# Reshaping a nanobody against an EthD domain-containing protein

The target was an EthD domain-containing protein from saccharomyceta, possibly one domain of a longer chain: MAFSILIFIYRKAGVTPEDFRTHCQTKLVPLHKEIAGEHYALSHTAHYIQRTEGPKVDGNTKRNPTTPATVFMGTQADADWEAIAILEFRDQAHFQAYLGLMMVPENAARIAETEGVVIDNSKTTIVAVGATEVNKKD

The starting binder was a 118-residue nanobody: QVQLVEYGGGSVQAGGYLRLSCVASGSIDDIKAMGWYRQAPGKERELVASIFTAGFIVYADSVKGRFTISRDNAKNTVYLQMNSLKPEDTAVYYCAAYEDWSLSDSYWGQGTQVTVSS

A model of the two together, with the target as the first chain:
């Protein structure tokens, strides 16, 4: 049975959206691949929130004072995460092997150092996906 | 803060068994996982097993099928049943408690020696 996790990732104040995405893709993803080796996820899909740059205005958040999200419904506070990532594994055992490598103290320290450049880990949320439903246009 | 006390270490012949326990006390509301790490002389501390709040369990490959982690929530105690012990299992075993798998907010016991002789 496929096993997936969903990750909400917050950008560290003072880091631009572009620098955040570039660092995640060019530094963090390769580090995870190096550490996990053959146990790396079958796929890693990252969605970065769309933001614009402008003057500071009321209603923007402290994390994004000049970089509001494009919000169609809700508030800037509801959209203060920077990226949503989904990792898919063959099954729970594959994820357990991956997680065991991430939880080696030396590996965990390397990951934390690399993440700390752009990620506010005090807000990171990681959950297991319970069910996935796909509904396509007929 | 969180205090962790390990019990159950000792010396045993290869092929034998031991059961470790770790009792947690203090401010444990934010703890989401407990587990066991080990460190042999001259080596880095490595994960042995971990159990998360919802019962999700992780084992190192070297101990799968031989070691079993379990938890008694009423006693705030985690156990490690170690069967089919080998000389390479000789190490100081540390109980750990942490808020997440990053280990950034973690607590550690003093360790208990496990010695497996040929």
């Amino acid at each position: 049975m496929a096993f997936s996790i969903l990750i909400f990732i917050y950008r560290k104040a003072g880091v631009t959206p572009e620098d955040f995405r570039t660092h995640c893709q060019t530094k963090l993803v390769p580090l995870h691949k190096e550490i996990a080796g053959e146990h790396y996820a079958l796929s890693h899909t990252a969605h970065y929130i769309q933001r614009t740059e402008g003057p500071k205005v009321d209603g923007n958040t402290k994390r994004n004072p000049t970089t509001p999200a494009t919000v169609f419904m809700g508030t800037q506070a509801d959209a203060d995460w920077e990226a949503i990532a989904i990792l898919e594994f063959r099954d729970q055992a594959h994820f357990q092997a991956y997680l065991g490598l991430m939880m080696v103290p030396e590996n965990a320290a390397r990951i934390a150092e690399t993440e700390g450049v752009v990620i506010d880990n005090s807000k990171t949320t990681i959950v297991a996906v319970g069910a996935t439903e796909v509904n396509k246009k007929d | 803060q969180v205090q962790l006390v390990e019990y159950g270490g000792g010396s045993v012949q290869a092929g034998g068994y031991l059961r470790l326990s770790c009792v947690a006390s203090g401010s444990i509301d934010d703890i989401k996982a407990m587990g066991w790490y080990r460190q042999a002389p001259g080596k880095e501390r490595e994960l042995v097993a971990s159990i998360f709040t919802a019962g999700f369990i992780v084992y190192a490959d070297s101990v799968k099928g031989r070691f079993t982690i379990s938890r008694d929530n009423a006693k705030n105690t985690v156990y490690l049943q170690m069967n089919s012990l080998k000389p390479e299992d000789t190490a100081v075993y540390y109980c750990a408690a942490y808020e997440d798998w990053s280990l950034s907010d973690s607590y550690w016991g003093q360790g208990t020696q496990v010695t497996v002789s040929s």

The site centred on a helical stretch of the target, from Gln92 to Ala108. The nanobody's CDR2 lay against Phe95, Gln96 and Leu99, while CDR3 gathered around Met103 and reached Ile126 on a strand. In the framework, Tyr37 hydrogen-bonded to the backbone of target Met103.

Every structure and binding outcome here was computed, with nothing measured experimentally. Each trial changed the working design, the best so far, and was compared with it. Changed residues always belong to the nanobody, which is numbered sequentially rather than by an antibody scheme.

## Trial 1: S50T, I57S, S102R

S50T, I57S and S102R left predicted binding about the same. In CDR2, Thr50 packed against target Met103, which serine had only grazed, and Ser57 kept the backbone hydrogen bond to Gln96. In CDR3, Arg102 reached target Ile111 and formed a salt bridge with Glu115. Exposed charge pairs compete with water, which may explain the lack of net gain. The working design stayed as it was.

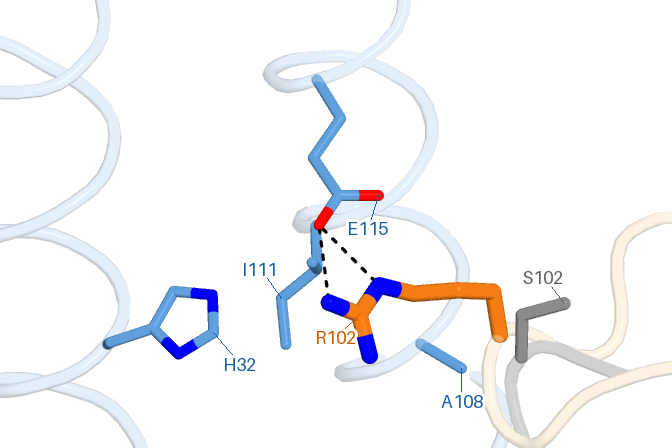
S102R beside target Ala108, Ile111 and Glu115, with the old side chain gray, the new one orange and target residues blue. Each close-up shows one of several predicted models, with close polar atoms joined by dashes; only those that persist from model to model count as bonds in the text.

## Trial 2: S50F, F52L, Y98F

With S50F, F52L and Y98F, the nanobody was predicted to bind more weakly. No reliable pose emerged, so only the old contacts offer clues. All three positions had bordered target Met103, and Phe52 also covered Leu99. Adding a ring at 50 while removing one at 52 may have spoiled that fit. The changes were dropped.

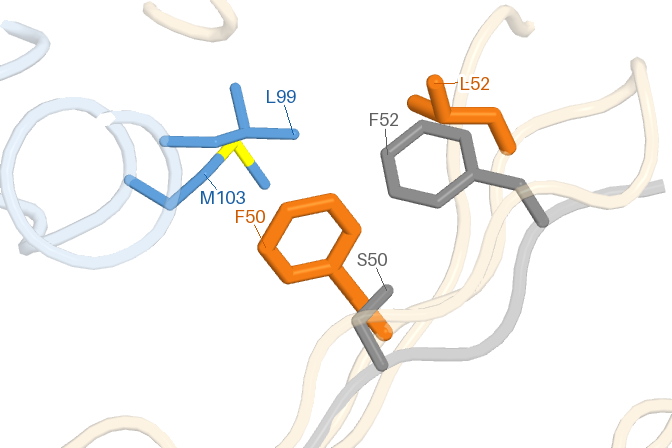
S50F and F52L near target Leu99 and Met103.

## Trial 3: F52N, Y98I, S102E

F52N, Y98I and S102E gave much weaker predicted binding and were discarded. The model could not place this variant with confidence. Two rings that had packed on target Met103 were gone, and polar asparagine is probably a poor substitute for phenylalanine against leucine and methionine.

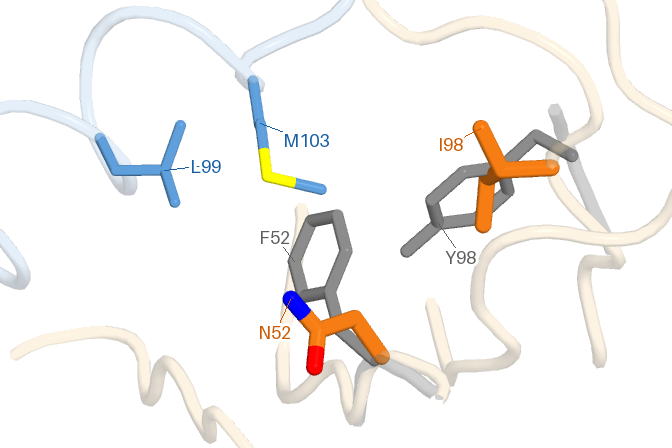
F52N and Y98I laid onto the earlier design's pose, with target Leu99 and Met103.

## Trial 4: S50Y, I57V, L103I

The variant carrying S50Y, I57V and L103I was predicted to bind more weakly. Its pose was also uncertain. Nanobody Leu103 had rested on target Met103, Pro105 and Ala108, and isoleucine, which branches nearer the backbone, may have fitted differently. A large ring at 50 was another suspect, as in trial 2. Nothing was kept.

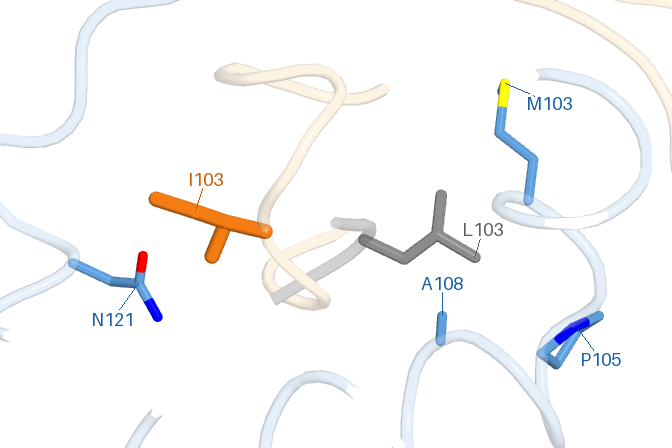
L103I overlaid on the earlier design's pose, near target Met103, Pro105 and Ala108.

## Trial 5: T53R, I57T, D100G

Predicted binding hardly moved with T53R, I57T and D100G. Positions 53 and 100 had no lasting target contact before or after, and Thr57 preserved the backbone bond to Gln96. Elsewhere, nanobody Trp101 left Phe95, Leu99 and Met103 and picked up Thr124, while Ser50 settled against Met103. These shifts may have cancelled out, and the starting sequence remained the working design.

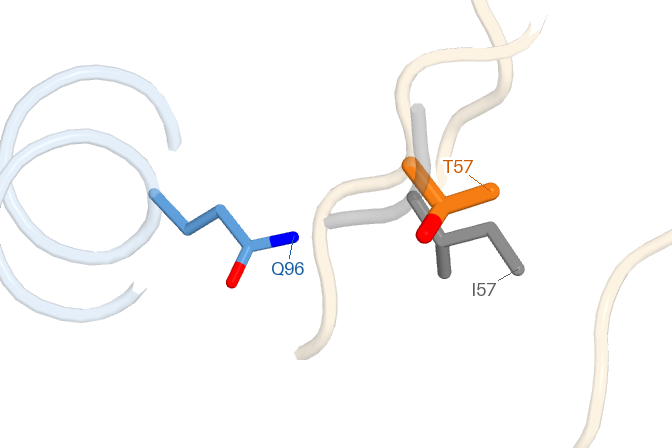
I57T next to target Gln96.

## Trial 6: F56L, Y98F, W101S

Combining F56L, Y98F and W101S made predicted binding far weaker. No dependable pose was found. Phe56 had covered target Gln92, Phe95, Gln96 and Leu99, and Trp101 had spanned Phe95, Leu99, Met103 and Ile126. Shrinking both plausibly left too little nonpolar cover in this design, and the set was rejected.

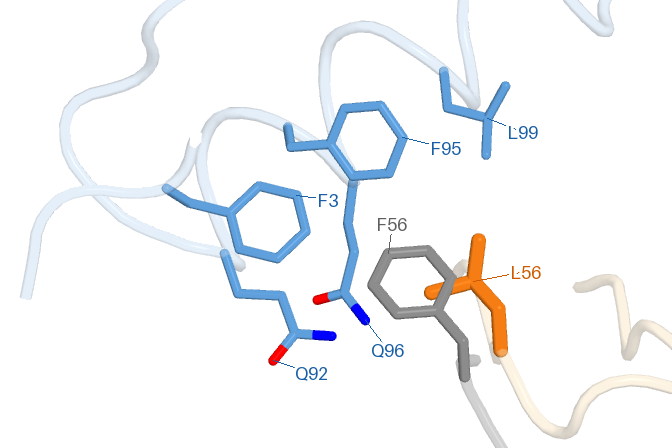
F56L with target Gln92, Phe95, Gln96 and Leu99.

## Trial 7: I57T, L103F, S104A

After I57T, L103F and S104A, the nanobody was predicted to bind more tightly. Phe103 in CDR3 traded leucine's contacts with target Pro105 and Ala108 for Leu99, while staying on Met103. Ala104 lightly brushed Ala108, Ala109 and Ala112, where serine had made no steady contact, and Thr57 kept the bond to Gln96.

Nanobody Trp101 withdrew from Phe95 and Met103, so the new ring appeared to take over some of its hydrophobic role. No single change was isolated, and all three entered the working design.

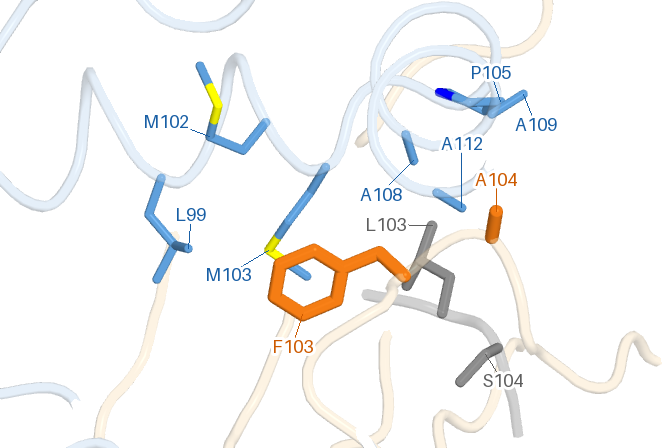
L103F and S104A facing target Leu99, Met103, Ala108, Ala109 and Ala112.

## Trial 8: F56T, Y98A, W101F

F56T, Y98A and W101F were predicted to weaken binding greatly. The variant had no trustworthy pose. Each change shrank an aromatic side chain: Phe56 along the target helix, Tyr98 on Met103, and Trp101 on Leu99 and Ile126. That probably sacrificed too much packing, and the working design stood.

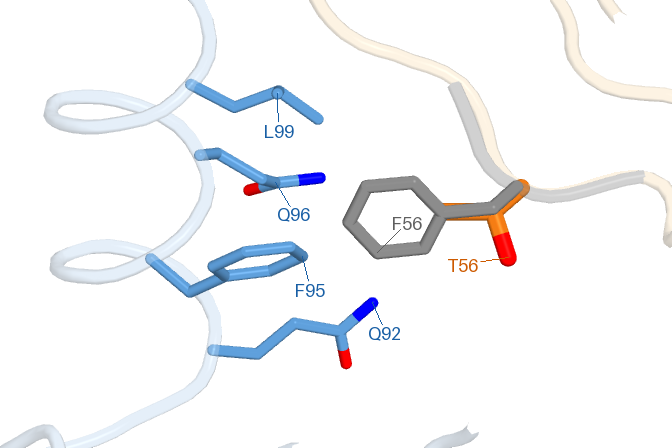
F56T placed on the earlier design's pose, beside target Gln92, Phe95, Gln96 and Leu99.

## Trial 9: F52L, F56Y

The pair F52L and F56Y was predicted to bind more weakly. Where Phe52 had packed on target Leu99 and Met103, leucine only skimmed Leu99. Tyr56 gained a hydrogen bond to Gln96 but lost Gln92 and Leu99, and Trp101 also slipped off Leu99. The new bond apparently could not make up for the lost packing, so neither change was retained.

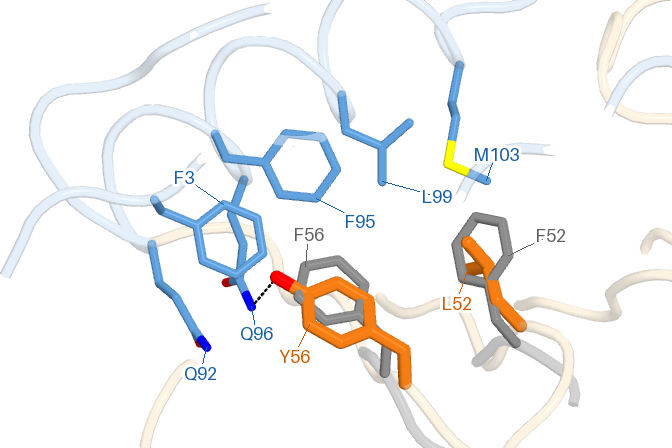
F56Y and F52L with target Phe95, Gln96, Leu99 and Met103.

## Trial 10: D29S, F56L, D100N

D29S, F56L and D100N produced a design predicted to bind more tightly. Leu56 held target Gln92, Phe95 and Gln96, though it gave up Leu99. Asn100 lay against Asn121, as Asp100 did in the working design, and position 29 in CDR1 stayed clear of the target. The contacts do not explain the gain, although removing two negative charges may have helped. All three were carried forward.

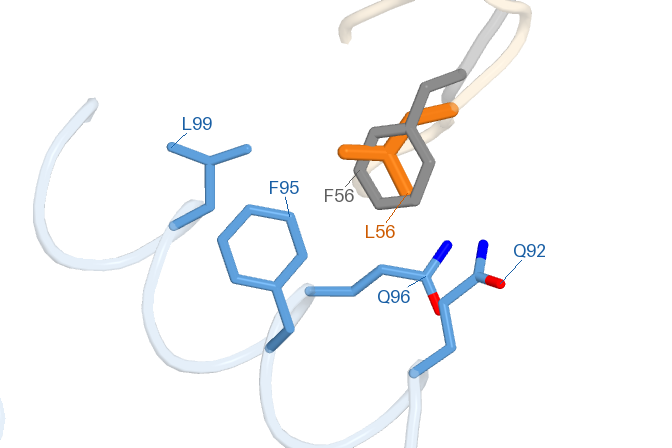
F56L alongside target Gln92, Phe95, Gln96 and Leu99.

## Trial 11: T53R, S106G

With T53R and S106G, predicted binding tightened. Neither position steadily touched the target before or after, and Trp101 lost a contact with target Thr124, so the contacts offer no explanation. Glycine may have let CDR3 settle differently. Both changes joined the working design.

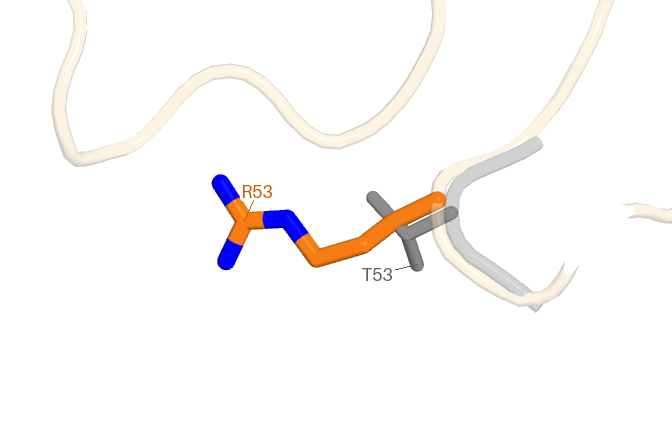
T53R, with no target residue close enough to be drawn.

## Trial 12: K32Q, Y98F, W101S

The design with K32Q, Y98F and W101S was predicted to bind more tightly. Phe98 stayed on target Met103 without tyrosine's hydroxyl. Ser101 gave up tryptophan's packing on Leu99 and Ile126, only grazing Asn121, Thr124 and Ile126. Framework Arg45 gained a contact with Pro105, while position 32 remained away from the target. All three were kept.

The working design now contained every change rejected in trial 6. One plausible difference was that Phe103 now covered target Leu99 and Met103, making the tryptophan dispensable, though other positions had changed too.

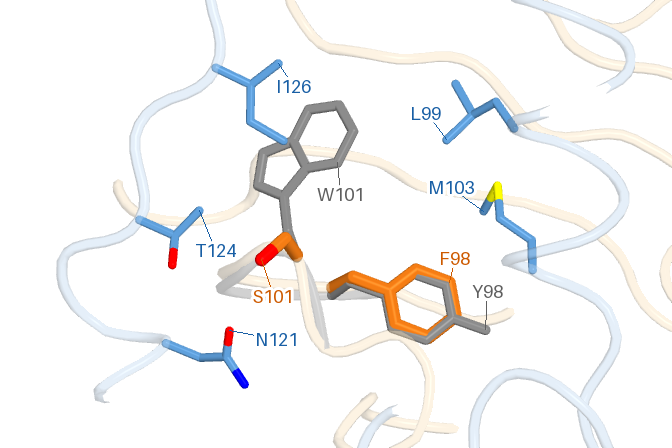
W101S and Y98F with target Leu99, Met103, Asn121, Thr124 and Ile126.

## Trial 13: N100D, F103L, A104S

Restoring three starting residues with N100D, F103L and A104S made predicted binding much weaker. Leu103 made only glancing contact with target Leu99, Met103 and Ala108, and Phe98 lost Met103 as well. Positions 100 and 104 kept their partners, while Ser101 gained Thr124 and a hydrogen bond to Asn121. Poorer cover of the hydrophobic centre seems the likeliest cause, and the reversions were discarded.

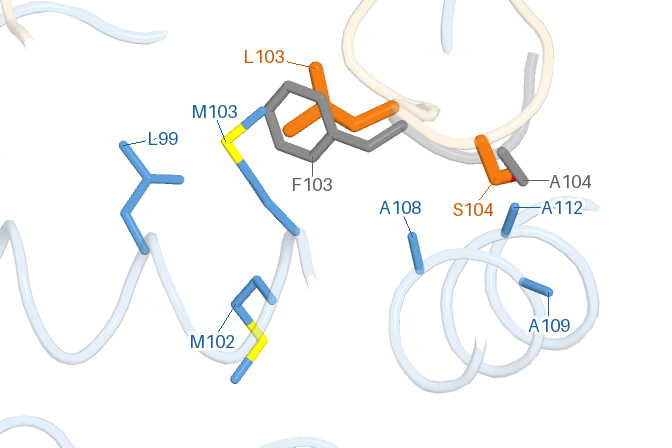
F103L and A104S near target Leu99, Met103 and Ala108.

## Trial 14: L56M, T57S, N100F

L56M, T57S and N100F led to far weaker predicted binding. Met56 kept leucine's contacts and added target Phe3, and Ser57 retained the bond to Gln96. Phe100 touched Ser122 instead of Asn121, Ser101 gained Thr124, and Arg45 lost Pro105. A bulky ring may suit that polar edge poorly, but the contacts do not clearly explain so large a drop. The working design was unchanged.

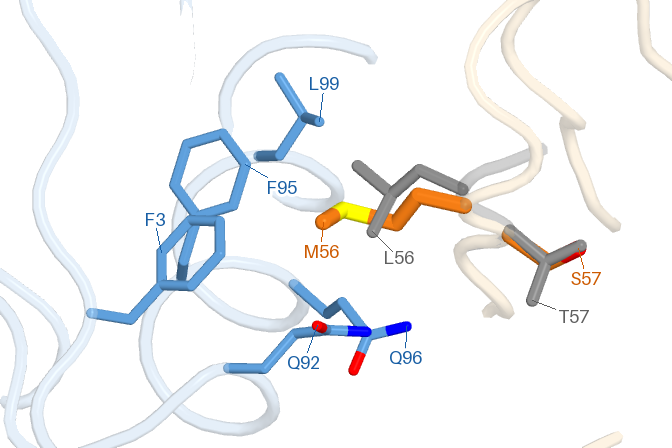
L56M and T57S beside target Phe3, Gln92, Phe95 and Gln96.

## Trial 15: V58A, F98L, A104Y

The nanobody with V58A, F98L and A104Y was predicted to bind much more weakly. Its placement could not be modelled reliably. Val58 and Phe98 had packed on target Leu99 and Met103, and both became smaller, while tyrosine may have crowded the spot where Ala104 met Ala108. None was adopted.

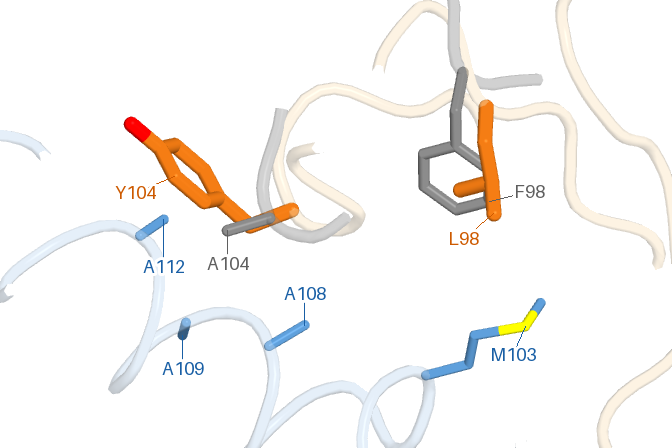
A104Y and F98L superimposed on the earlier design's pose, with target Met103, Ala108, Ala109 and Ala112.

## The final design

The best design came from trial 12: QVQLVEYGGGSVQAGGYLRLSCVASGSISDIQAMGWYRQAPGKERELVASIFRAGLTVYADSVKGRFTISRDNAKNTVYLQMNSLKPEDTAVYYCAAFENSSFADGYWGQGTQVTVSS

It carried D29S, K32Q, T53R, F56L, I57T, Y98F, D100N, W101S, L103F, S104A and S106G. Its interface was modelled with confidence, and it was predicted to bind far more tightly than the starting nanobody.

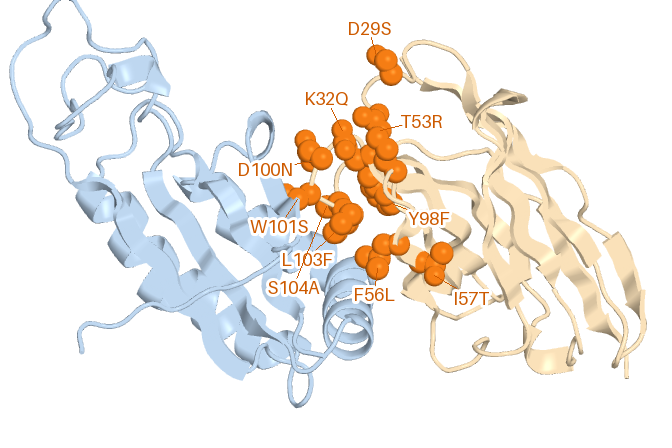
The final complex, with the target pale blue, the nanobody pale orange and side chains that differ from the start as orange spheres.

## What this target wants from a binder

The predictions favor hydrophobic cover over target Leu99 and Met103, supplied by nanobody Phe52, Phe98 and Phe103, with support from Val58. Every variant lacking a ring at 52 or 98 fared worse, although changes always came in groups. Position 101 could be small once the surrounding design, including Phe103, was in place.

Around that centre, the predictions favor leucine at 56 against target Gln92, Phe95 and Gln96, asparagine at 100 beside Asn121, and a small side chain at 104 facing Ala108. Position 57 bonded to Gln96 through its backbone and tolerated isoleucine or threonine. The framework contributed too, with Tyr37 bonded to the target's Met103 backbone, Leu47 on Gly100 and Arg45 on Pro105.

The predictions argue against large rings at 50, 100 or 104, and against giving up central packing for polar contacts. Neither an extra hydrogen bond nor a salt bridge was enough to improve the variants that gained one.